Changes to a nanobody against a PadR family regulator

A protein surface that mixes charged, aromatic and backbone groups poses several problems of recognition at once. This site, on a transcriptional regulator of the PadR family, has a helical face bearing arginine, lysine and tyrosine, next to strands and a loop that present a tryptophan, a proline and exposed main chain. A binder must make up for the water it strips from the polar groups while fitting the nonpolar surfaces between them. The binder here is a nanobody (VHH). All structures and outcomes are computed predictions, untested by experiment.

Target sequence: MESIGQNLINNKGKCSCEGYNLDKLIQPKILVLLNKHHEGLHGYRIIEVLNQQPLWNEPADSTGIYRALKTMEDKKLLQSDWDTSGAGPAKKIYRITETGRTCLANWVKTLKKYQESILQILSDYEN

Starting nanobody: QVQLQESGGGLVQPGGSLRLSCAASGFTFDDYYMSWVRQAPEKGLEWVSTIDFDGNKTYYKDSVKGRFTVSRDNAKNTLYLQMNSLKPEDAAQYYCARSPPDEIGPLTDSILLRGQGTQVTVSS

Predicted complex (target, then binder):
């Protein structure tokens, strides 16, 4: 986990800024989304929703999102099935698992800590 | 520019084996799922196999499962198809293609997403 809140912004920016862990926020975002959609979502729909997120100034990289979905499934945070109900190709549908819900609860705790750390950084700049 | 080049086709007897290769360039190979599709005379494109980013998950059309093995070598930007126990119905032009990660089955018609193909002929 990015347990080091002070590293959230550090060490990844191309302008010597530290944007560390910004890409890591995709995983909890996916978990939140799938937790709200018990029926599951196809990967293309997950990407659409993530592209509507105001938190990112750049469009979500679809290849990176699919790679994240694979990683999360390998860790048993998600499960998937092939949806063959249509006339065309089978399409994968993703659902959150019980292990994924536990991971999400832990992420919520971490995100609250990140929020506090971010607010402190901004307060230090202002004051 | 994206380039995919298939090779390794040829003439083989029923029951024989061939190994197809697909050399990829012009894109980050590791970022894509890859597929094999084939086209027999007077038939449309038929999906054969798909492999994920790192080769950990593979998918096959039922009629080739157990006989064909898809693999990839990301260090060499190369996709492979080992075809064993070949049957006359496997004769076709074989193409490699970049494929959507969440779909298996017929790829859409974009010729820009596949190479020129390599011919596999199975004859007694």
């Amino acid at each position: 986990m990015e347990s080091i809140g002070q590293n959230l912004i550090n060490n990844k920016g191309k302008c010597s800024c530290e944007g560390y862990n910004l890409d890591k926020l995709i995983q909890p975002k996916i978990l939140v989304l799938l937790n709200k959609h018990h029926e599951g979502l196809h990967g293309y729909r997950i990407i659409e929703v993530l592209n509507q997120q105001p938190l990112w100034n750049e469009p979500a990289d679809s290849t990176g999102i699919y790679r994240a979905l694979k990683t999360m499934e390998d860790k048993k945070l998600l499960q998937s099935d092939w949806d063959t109900s249509g006339a065309g190709p089978a399409k994968k549908i993703y659902r959150i698992t019980e292990t994924g819900r536990t991971c999400l609860a832990n992420w919520v705790k971490t995100l609250k800590k990140y929020q506090e750390s971010i607010l402190q950084i901004l307060s230090d700049y202002e004051n | 520019q994206v380039q995919l080049q298939e090779s390794g086709g040829g003439l083989v007897q029923p029951g024989g084996s061939l190994r197809l290769s697909c050399a990829a360039s012009g894109f980050t190979f590791d970022d894509y799922y890859m597929s094999w599709v084939r086209q027999a005379p007077e038939k449309g494109l038929e999906w054969v196999s798909t492999i994920d980013f790192d080769g950990n998950k593979t998918y096959y059309k039922d009629s080739v499962k157990g006989r064909f093995t898809v693999s990839r070598d990301n260090a060499k930007n190369t996709l492979y198809l080992q075809m064993n126990s070949l049957k006359p119905e496997d004769a076709a032009q074989y193409y490699c293609a970049r494929s959507p990660p969440d779909e298996i089955g017929p790829l859409t018609d974009s010729i820009l997403l596949r190479g020129q193909g390599t011919q596999v002929t199975v004859s007694s």

Residues are numbered sequentially along each chain, not by an antibody scheme. In the starting model, the binder's first two recognition loops, CDR1 and CDR2, meet the helical face. Binder Asp31 pairs with target Arg67, Asp52 and Asp54 pair with target Lys70, and Phe53 lies against target Tyr66. The third loop, CDR3, makes main-chain hydrogen bonds from Asp102 to target Lys92 and from Ile104 to target Ala90. Binder Tyr59 and Ile104 both touch target Trp82. Each mutant is compared with the reference, meaning the best design so far.

The net result of L107F is improved predicted binding. Leu107, in CDR3, has no consistent contact with the target, whereas the phenylalanine rests on Pro89 in the target's loop. Aromatic faces associate well with proline rings, which probably accounts for the gain. This mutant becomes the reference.

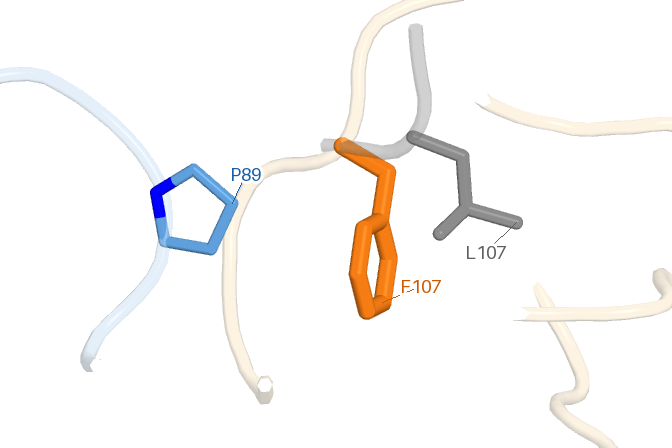
L107F beside target Pro89, with the old side chain in gray, the new one in orange and the target in blue. Throughout, dashed lines are the polar contacts of just the one model drawn; the text counts only contacts that most of the models share.

When N56D is put into the binder, predicted affinity rises. Asn56 in CDR2 only grazes target Lys70, but aspartate settles against it and forms a salt bridge. The two side chains are almost the same size, so the added charge is the likely cause, and it apparently outweighs repulsion from nearby target Asp74. The reference now carries L107F and N56D.

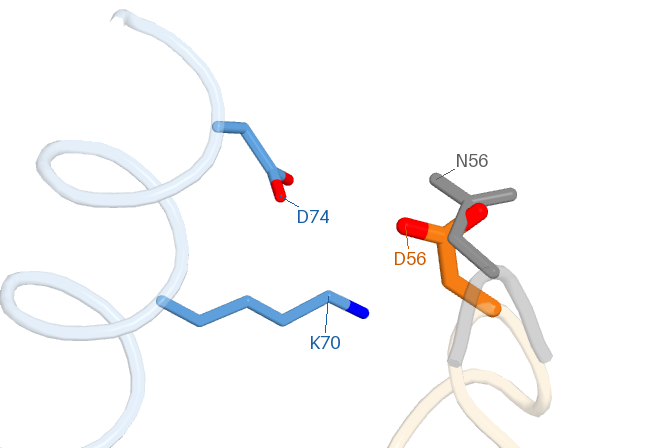
N56D with target Lys70 and Asp74.

Checked in silico, D102G looks like a downgrade. Asp102 in CDR3 fits against target Tyr66, Lys92 and Tyr94 and hydrogen-bonds to Tyr94. Glycine keeps only the main-chain bond to Lys92. Binder Phe53 gains contact with target Lys70, and binder Gly105 a main-chain bond to target Ala90, but these seem not to make up for the missing side chain. Aspartate is retained.

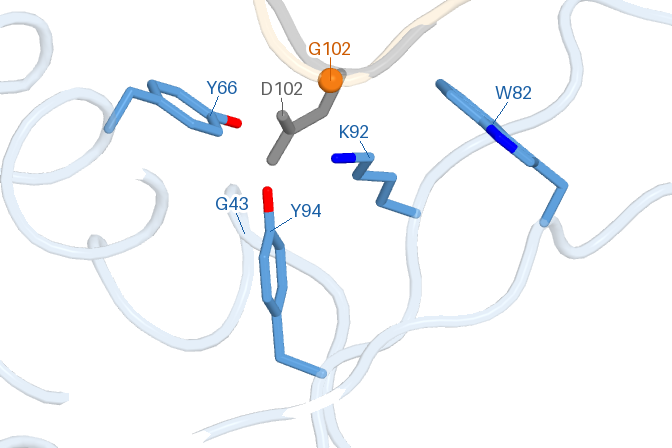
D102G with target Tyr66, Lys92 and Tyr94.

What happens to predicted binding with D102P is that it drops sharply. The mutant cannot be placed on the target with confidence, so its contacts are unknown. Proline removes the carboxylate, lacks an amide hydrogen and restricts the backbone, any of which could upset a residue that bonds to both target Tyr94 and the main chain of Lys92. The reference stands.

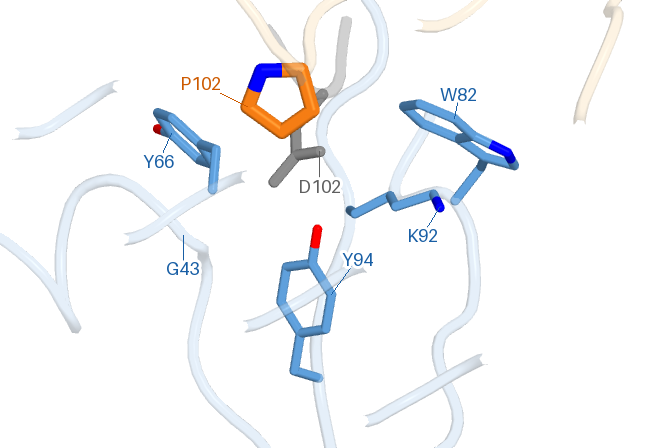
D102P with target Tyr66, Lys92 and Tyr94.

D102F is a loss for modelled binding. The ring keeps the contacts with target Tyr66, Lys92 and Tyr94 and extends to Gly43, Ile47 and Leu69, and the main-chain bond survives. However, the hydrogen bond to Tyr94 disappears, and binder Phe53 and Asp54 both lose hold of target Arg67. A broader nonpolar contact seems a poor exchange for a specific polar one, particularly if its bulk shifts CDR2. The change is not kept.

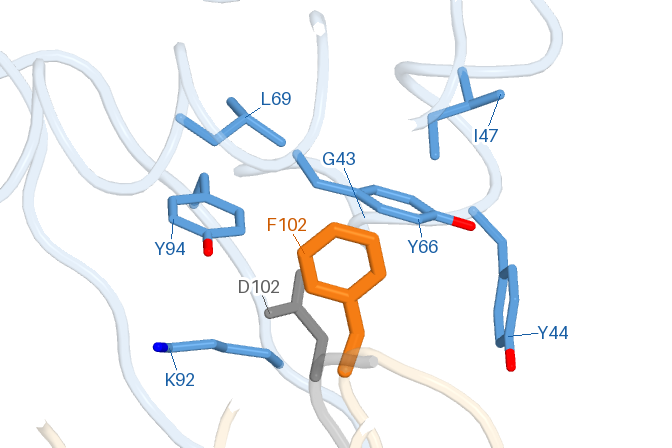
D102F among target Gly43, Ile47, Tyr66, Leu69, Lys92 and Tyr94.

The net result of P101Y with P106Y, both in CDR3, is poorer predicted binding. Tyr101 preserves the proline's contact with target Tyr66 and adds a hydrogen bond to target Thr63. Position 106 moves from target Gly88 to Pro89, while binder Phe107 loses its place on Pro89. Competition between the rings may be responsible, as may the loss of the prolines' rigidity, but the two changes cannot be judged separately. Neither is carried forward.

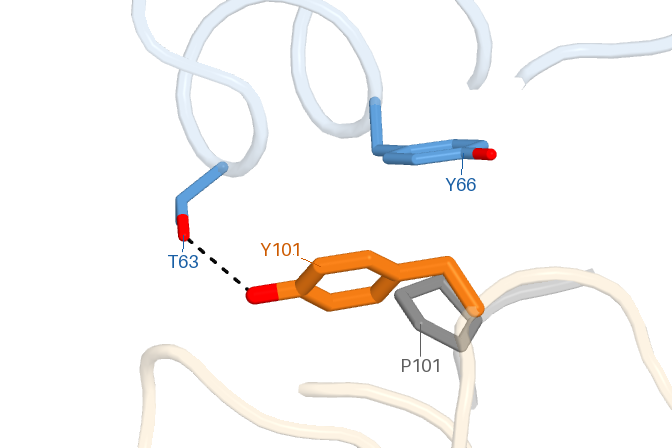
P101Y with target Thr63 and Tyr66.

When E103F is put into the binder, predicted affinity holds. In the reference, Glu103 of CDR3 lies along target Lys91 without forming a salt bridge. Phenylalanine touches both Lys91 and target Pro89. Either the negative charge contributes little or the added contact offsets its loss, and the reference keeps glutamate.

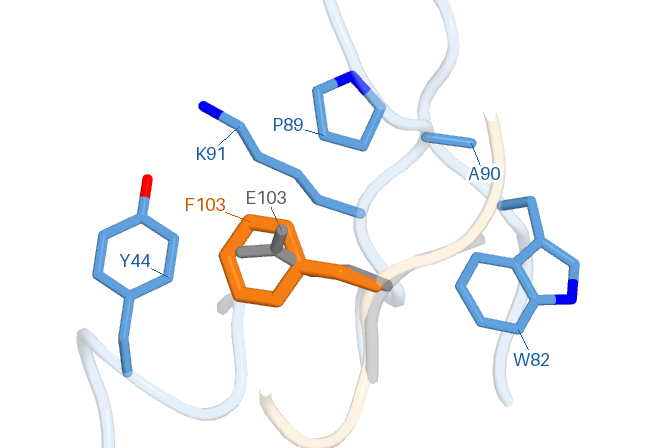
E103F with target Pro89, Ala90 and Lys91.

Examined computationally, E103N looks like an even trade. The shorter, neutral asparagine gives up target Lys91 and touches target Pro89 instead. Contact with the lysine thus appears dispensable, and the reference is unchanged.

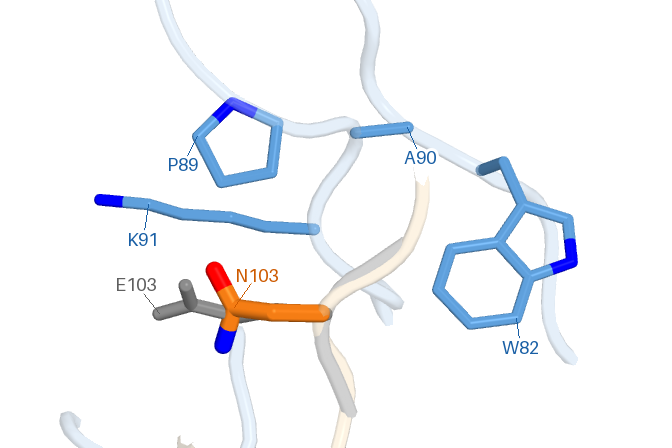
E103N with target Pro89, Ala90 and Lys91.

With E103D, predicted binding goes down steeply, and no reliable complex emerges to show what becomes of the contact with target Lys91. The contacts do not explain this, since aspartate shares the charge of glutamate and the size of asparagine, both of which are accepted. Possibly a charge held so near the backbone disturbs the loop. Glutamate stays.

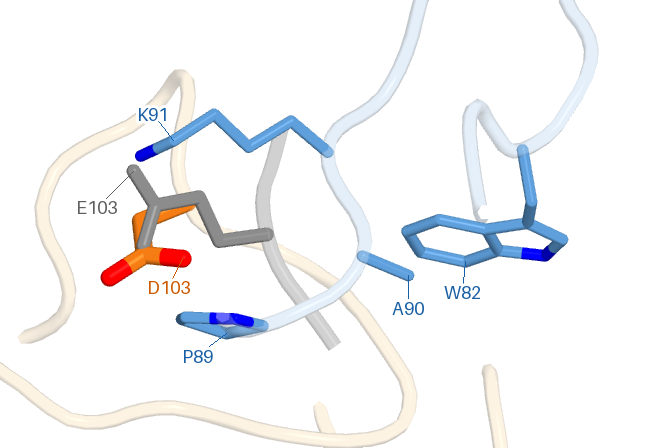
E103D with target Pro89, Ala90 and Lys91.

T108L is a predicted loss for binding. Neither threonine nor leucine makes lasting contact with the target from this CDR3 position, so the interface offers no explanation. An effect on the loop's own shape is conceivable. The change is dropped.

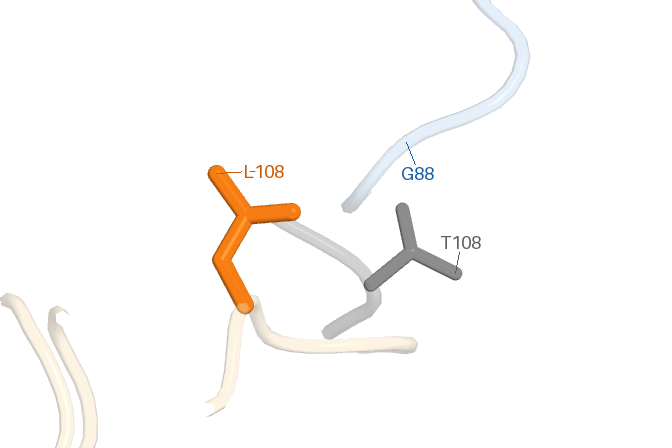
T108L with target Gly88.

On balance, E103Y leaves predicted binding about where it was. Like phenylalanine, tyrosine keeps the contact with target Lys91 and adds one with Pro89, and its hydroxyl brings no evident benefit. The position seems to have room for an aromatic ring without rewarding it, so the reference stands.

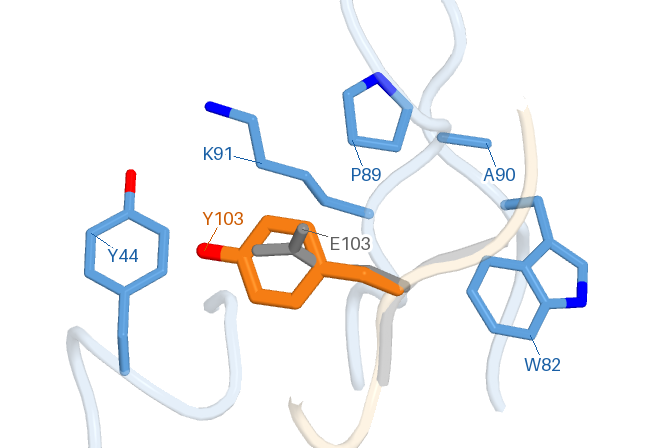
E103Y with target Tyr44, Pro89 and Lys91.

When F53M is introduced into CDR2, computed affinity holds roughly steady. Phe53 in the reference covers target Thr63, Tyr66 and Arg67, whereas methionine lies against Arg67 and Lys70. Neighbouring binder Asp54 now touches Lys70 without a salt bridge to it and comes near the like charge of target Asp74. A flexible nonpolar chain may suit the hydrocarbon stems of arginine and lysine well enough to balance these costs. Phenylalanine remains in the reference.

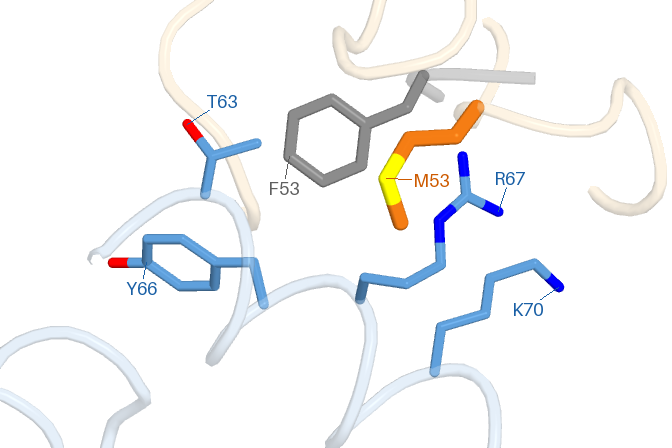
F53M with target Thr63, Tyr66, Arg67 and Lys70.

Checked in silico, D30E together with I104A looks like a step down. Glu30 in CDR1 keeps the backbone hydrogen bond to target Arg67. Ala104 in CDR3 still touches target Trp82 and bonds to the main chain of Ala90. The partners are the same as before and so do not explain the result. Alanine probably covers less of the tryptophan than isoleucine does, but D30E could also contribute. Both changes are set aside.

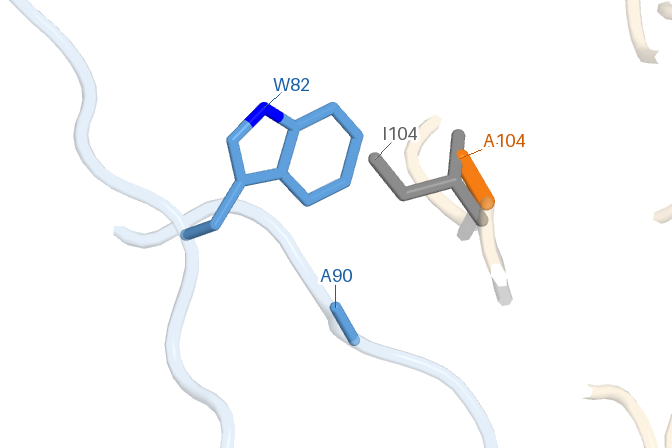
I104A with target Trp82 and Ala90.

What G105I does to predicted binding is to lower it greatly. Gly105 in CDR3 only brushes target Pro89, and the mutant yields no trustworthy bound arrangement. Glycine permits turns and close approaches that a branched side chain resists, so its value may lie in the shape it allows the loop. It is retained.

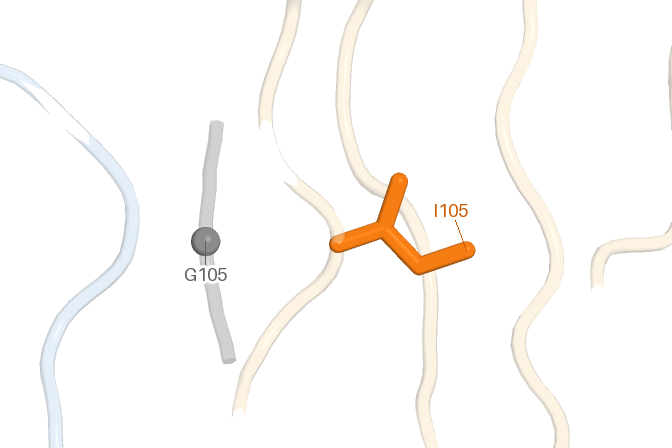
G105I laid onto the pose of the reference, with no target residue near enough to be drawn.

P106G is a loss for computed binding. Pro106 sits against target Gly88, whereas glycine makes only a glancing contact with target Pro89, and binder Phe107 again loses that residue. Both mutants lacking Pro106 share this loss, which suggests that the proline helps position the adjacent ring. The reference keeps it.

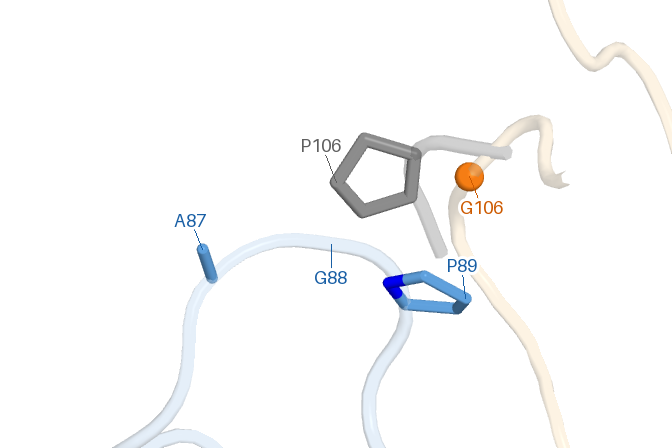
P106G with target Ala87, Gly88 and Pro89.

The net result of D102Y with I104A is much poorer predicted binding, with no dependable model of the complex. The original residues bond to the main chain of target Lys92 and Ala90 and lie against Tyr66, Tyr94 and Trp82. Enlarging one while trimming the other may unseat this stretch of CDR3, although the share due to each is unknown. Neither change is kept.

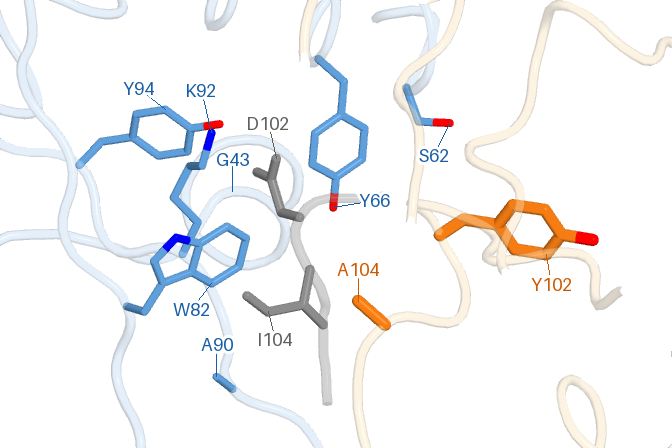
D102Y and I104A laid onto the pose of the reference, with target Tyr66, Trp82, Ala90, Lys92 and Tyr94.

When D54Y is put into the binder, predicted affinity falls. In the reference, Asp54 of CDR2 forms salt bridges with target Arg67 and Lys70, which lie about a helical turn apart. Tyrosine offers only a hydrogen bond to Arg67. A compact anion presumably suits the space between these cations better than a large neutral ring, and aspartate stays.

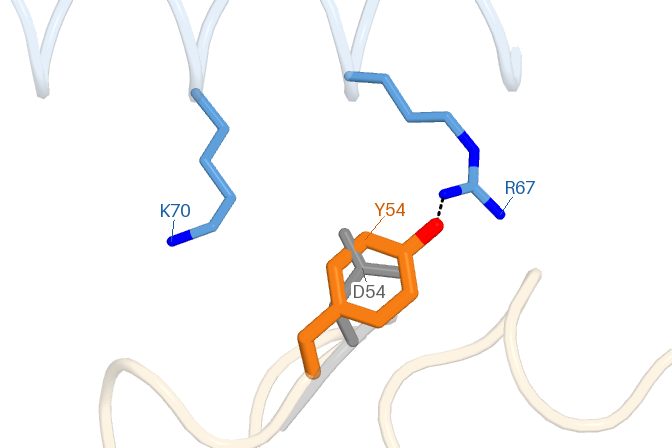
D54Y with target Arg67 and Lys70.

Examined computationally, Y33W together with S110D looks like an upgrade. Tyr33 in CDR1 has no persistent partner on the target, but the larger tryptophan reaches target Trp82. Position 110 in CDR3 makes no stable target contact as either serine or aspartate. The meeting of the indole rings is a plausible source of the gain, though an indirect effect of Asp110 cannot be excluded. Both changes enter the reference.

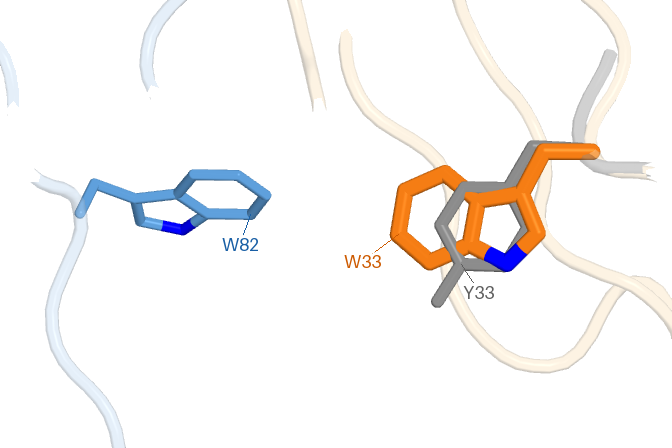
Y33W with target Trp82.

The best design of the series carries Y33W, N56D, L107F and S110D. It is predicted to bind far better than the starting nanobody, and its interface is modelled with confidence.

Final nanobody: QVQLQESGGGLVQPGGSLRLSCAASGFTFDDYWMSWVRQAPEKGLEWVSTIDFDGDKTYYKDSVKGRFTVSRDNAKNTLYLQMNSLKPEDAAQYYCARSPPDEIGPFTDDILLRGQGTQVTVSS

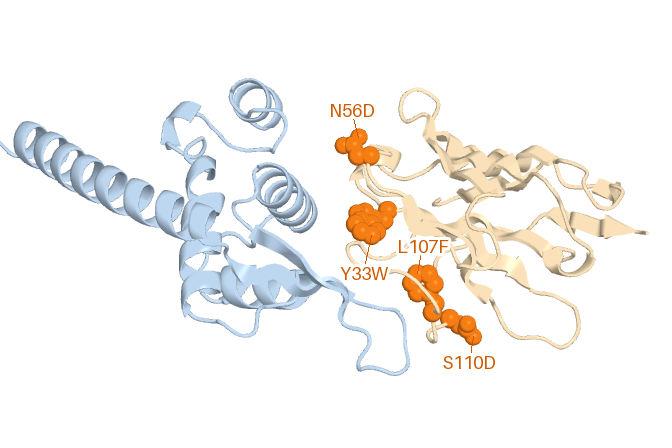
The whole final complex, with the target in pale blue, the binder in pale orange and the side chains changed by Y33W, N56D, L107F and S110D as orange spheres.

Against the target's helical face, the predictions favor short acidic side chains in CDR2. Binder Asp52, Asp54 and Asp56 gather around target Lys70, Asp54 also engages target Arg67, and binder Lys57 pairs with target Asp74. In CDR1, Asp30 adds a backbone bond to Arg67 and Asp31 touches target Thr63. Binder position 53 accepts either phenylalanine or methionine. Toward the strands and loop, the favored side chains are large and nonpolar: binder Phe107 on target Pro89, and binder Trp33, Tyr59 and Ile104 around target Trp82, although Trp33 is assessed only together with Asp110.

In CDR3, the predictions favor preserving the main-chain bonds to target Lys92 and Ala90, with Asp102 bonded to target Tyr94 and with Pro101, Gly105, Pro106 and Thr108 left in place. Position 103 takes glutamate, asparagine, phenylalanine or tyrosine about equally well. The changes to avoid are aspartate at 103, a neutral ring at 54, a bulky branched residue at 105, and replacement of Asp102 by glycine, proline or an aromatic residue, even one that touches more of the target.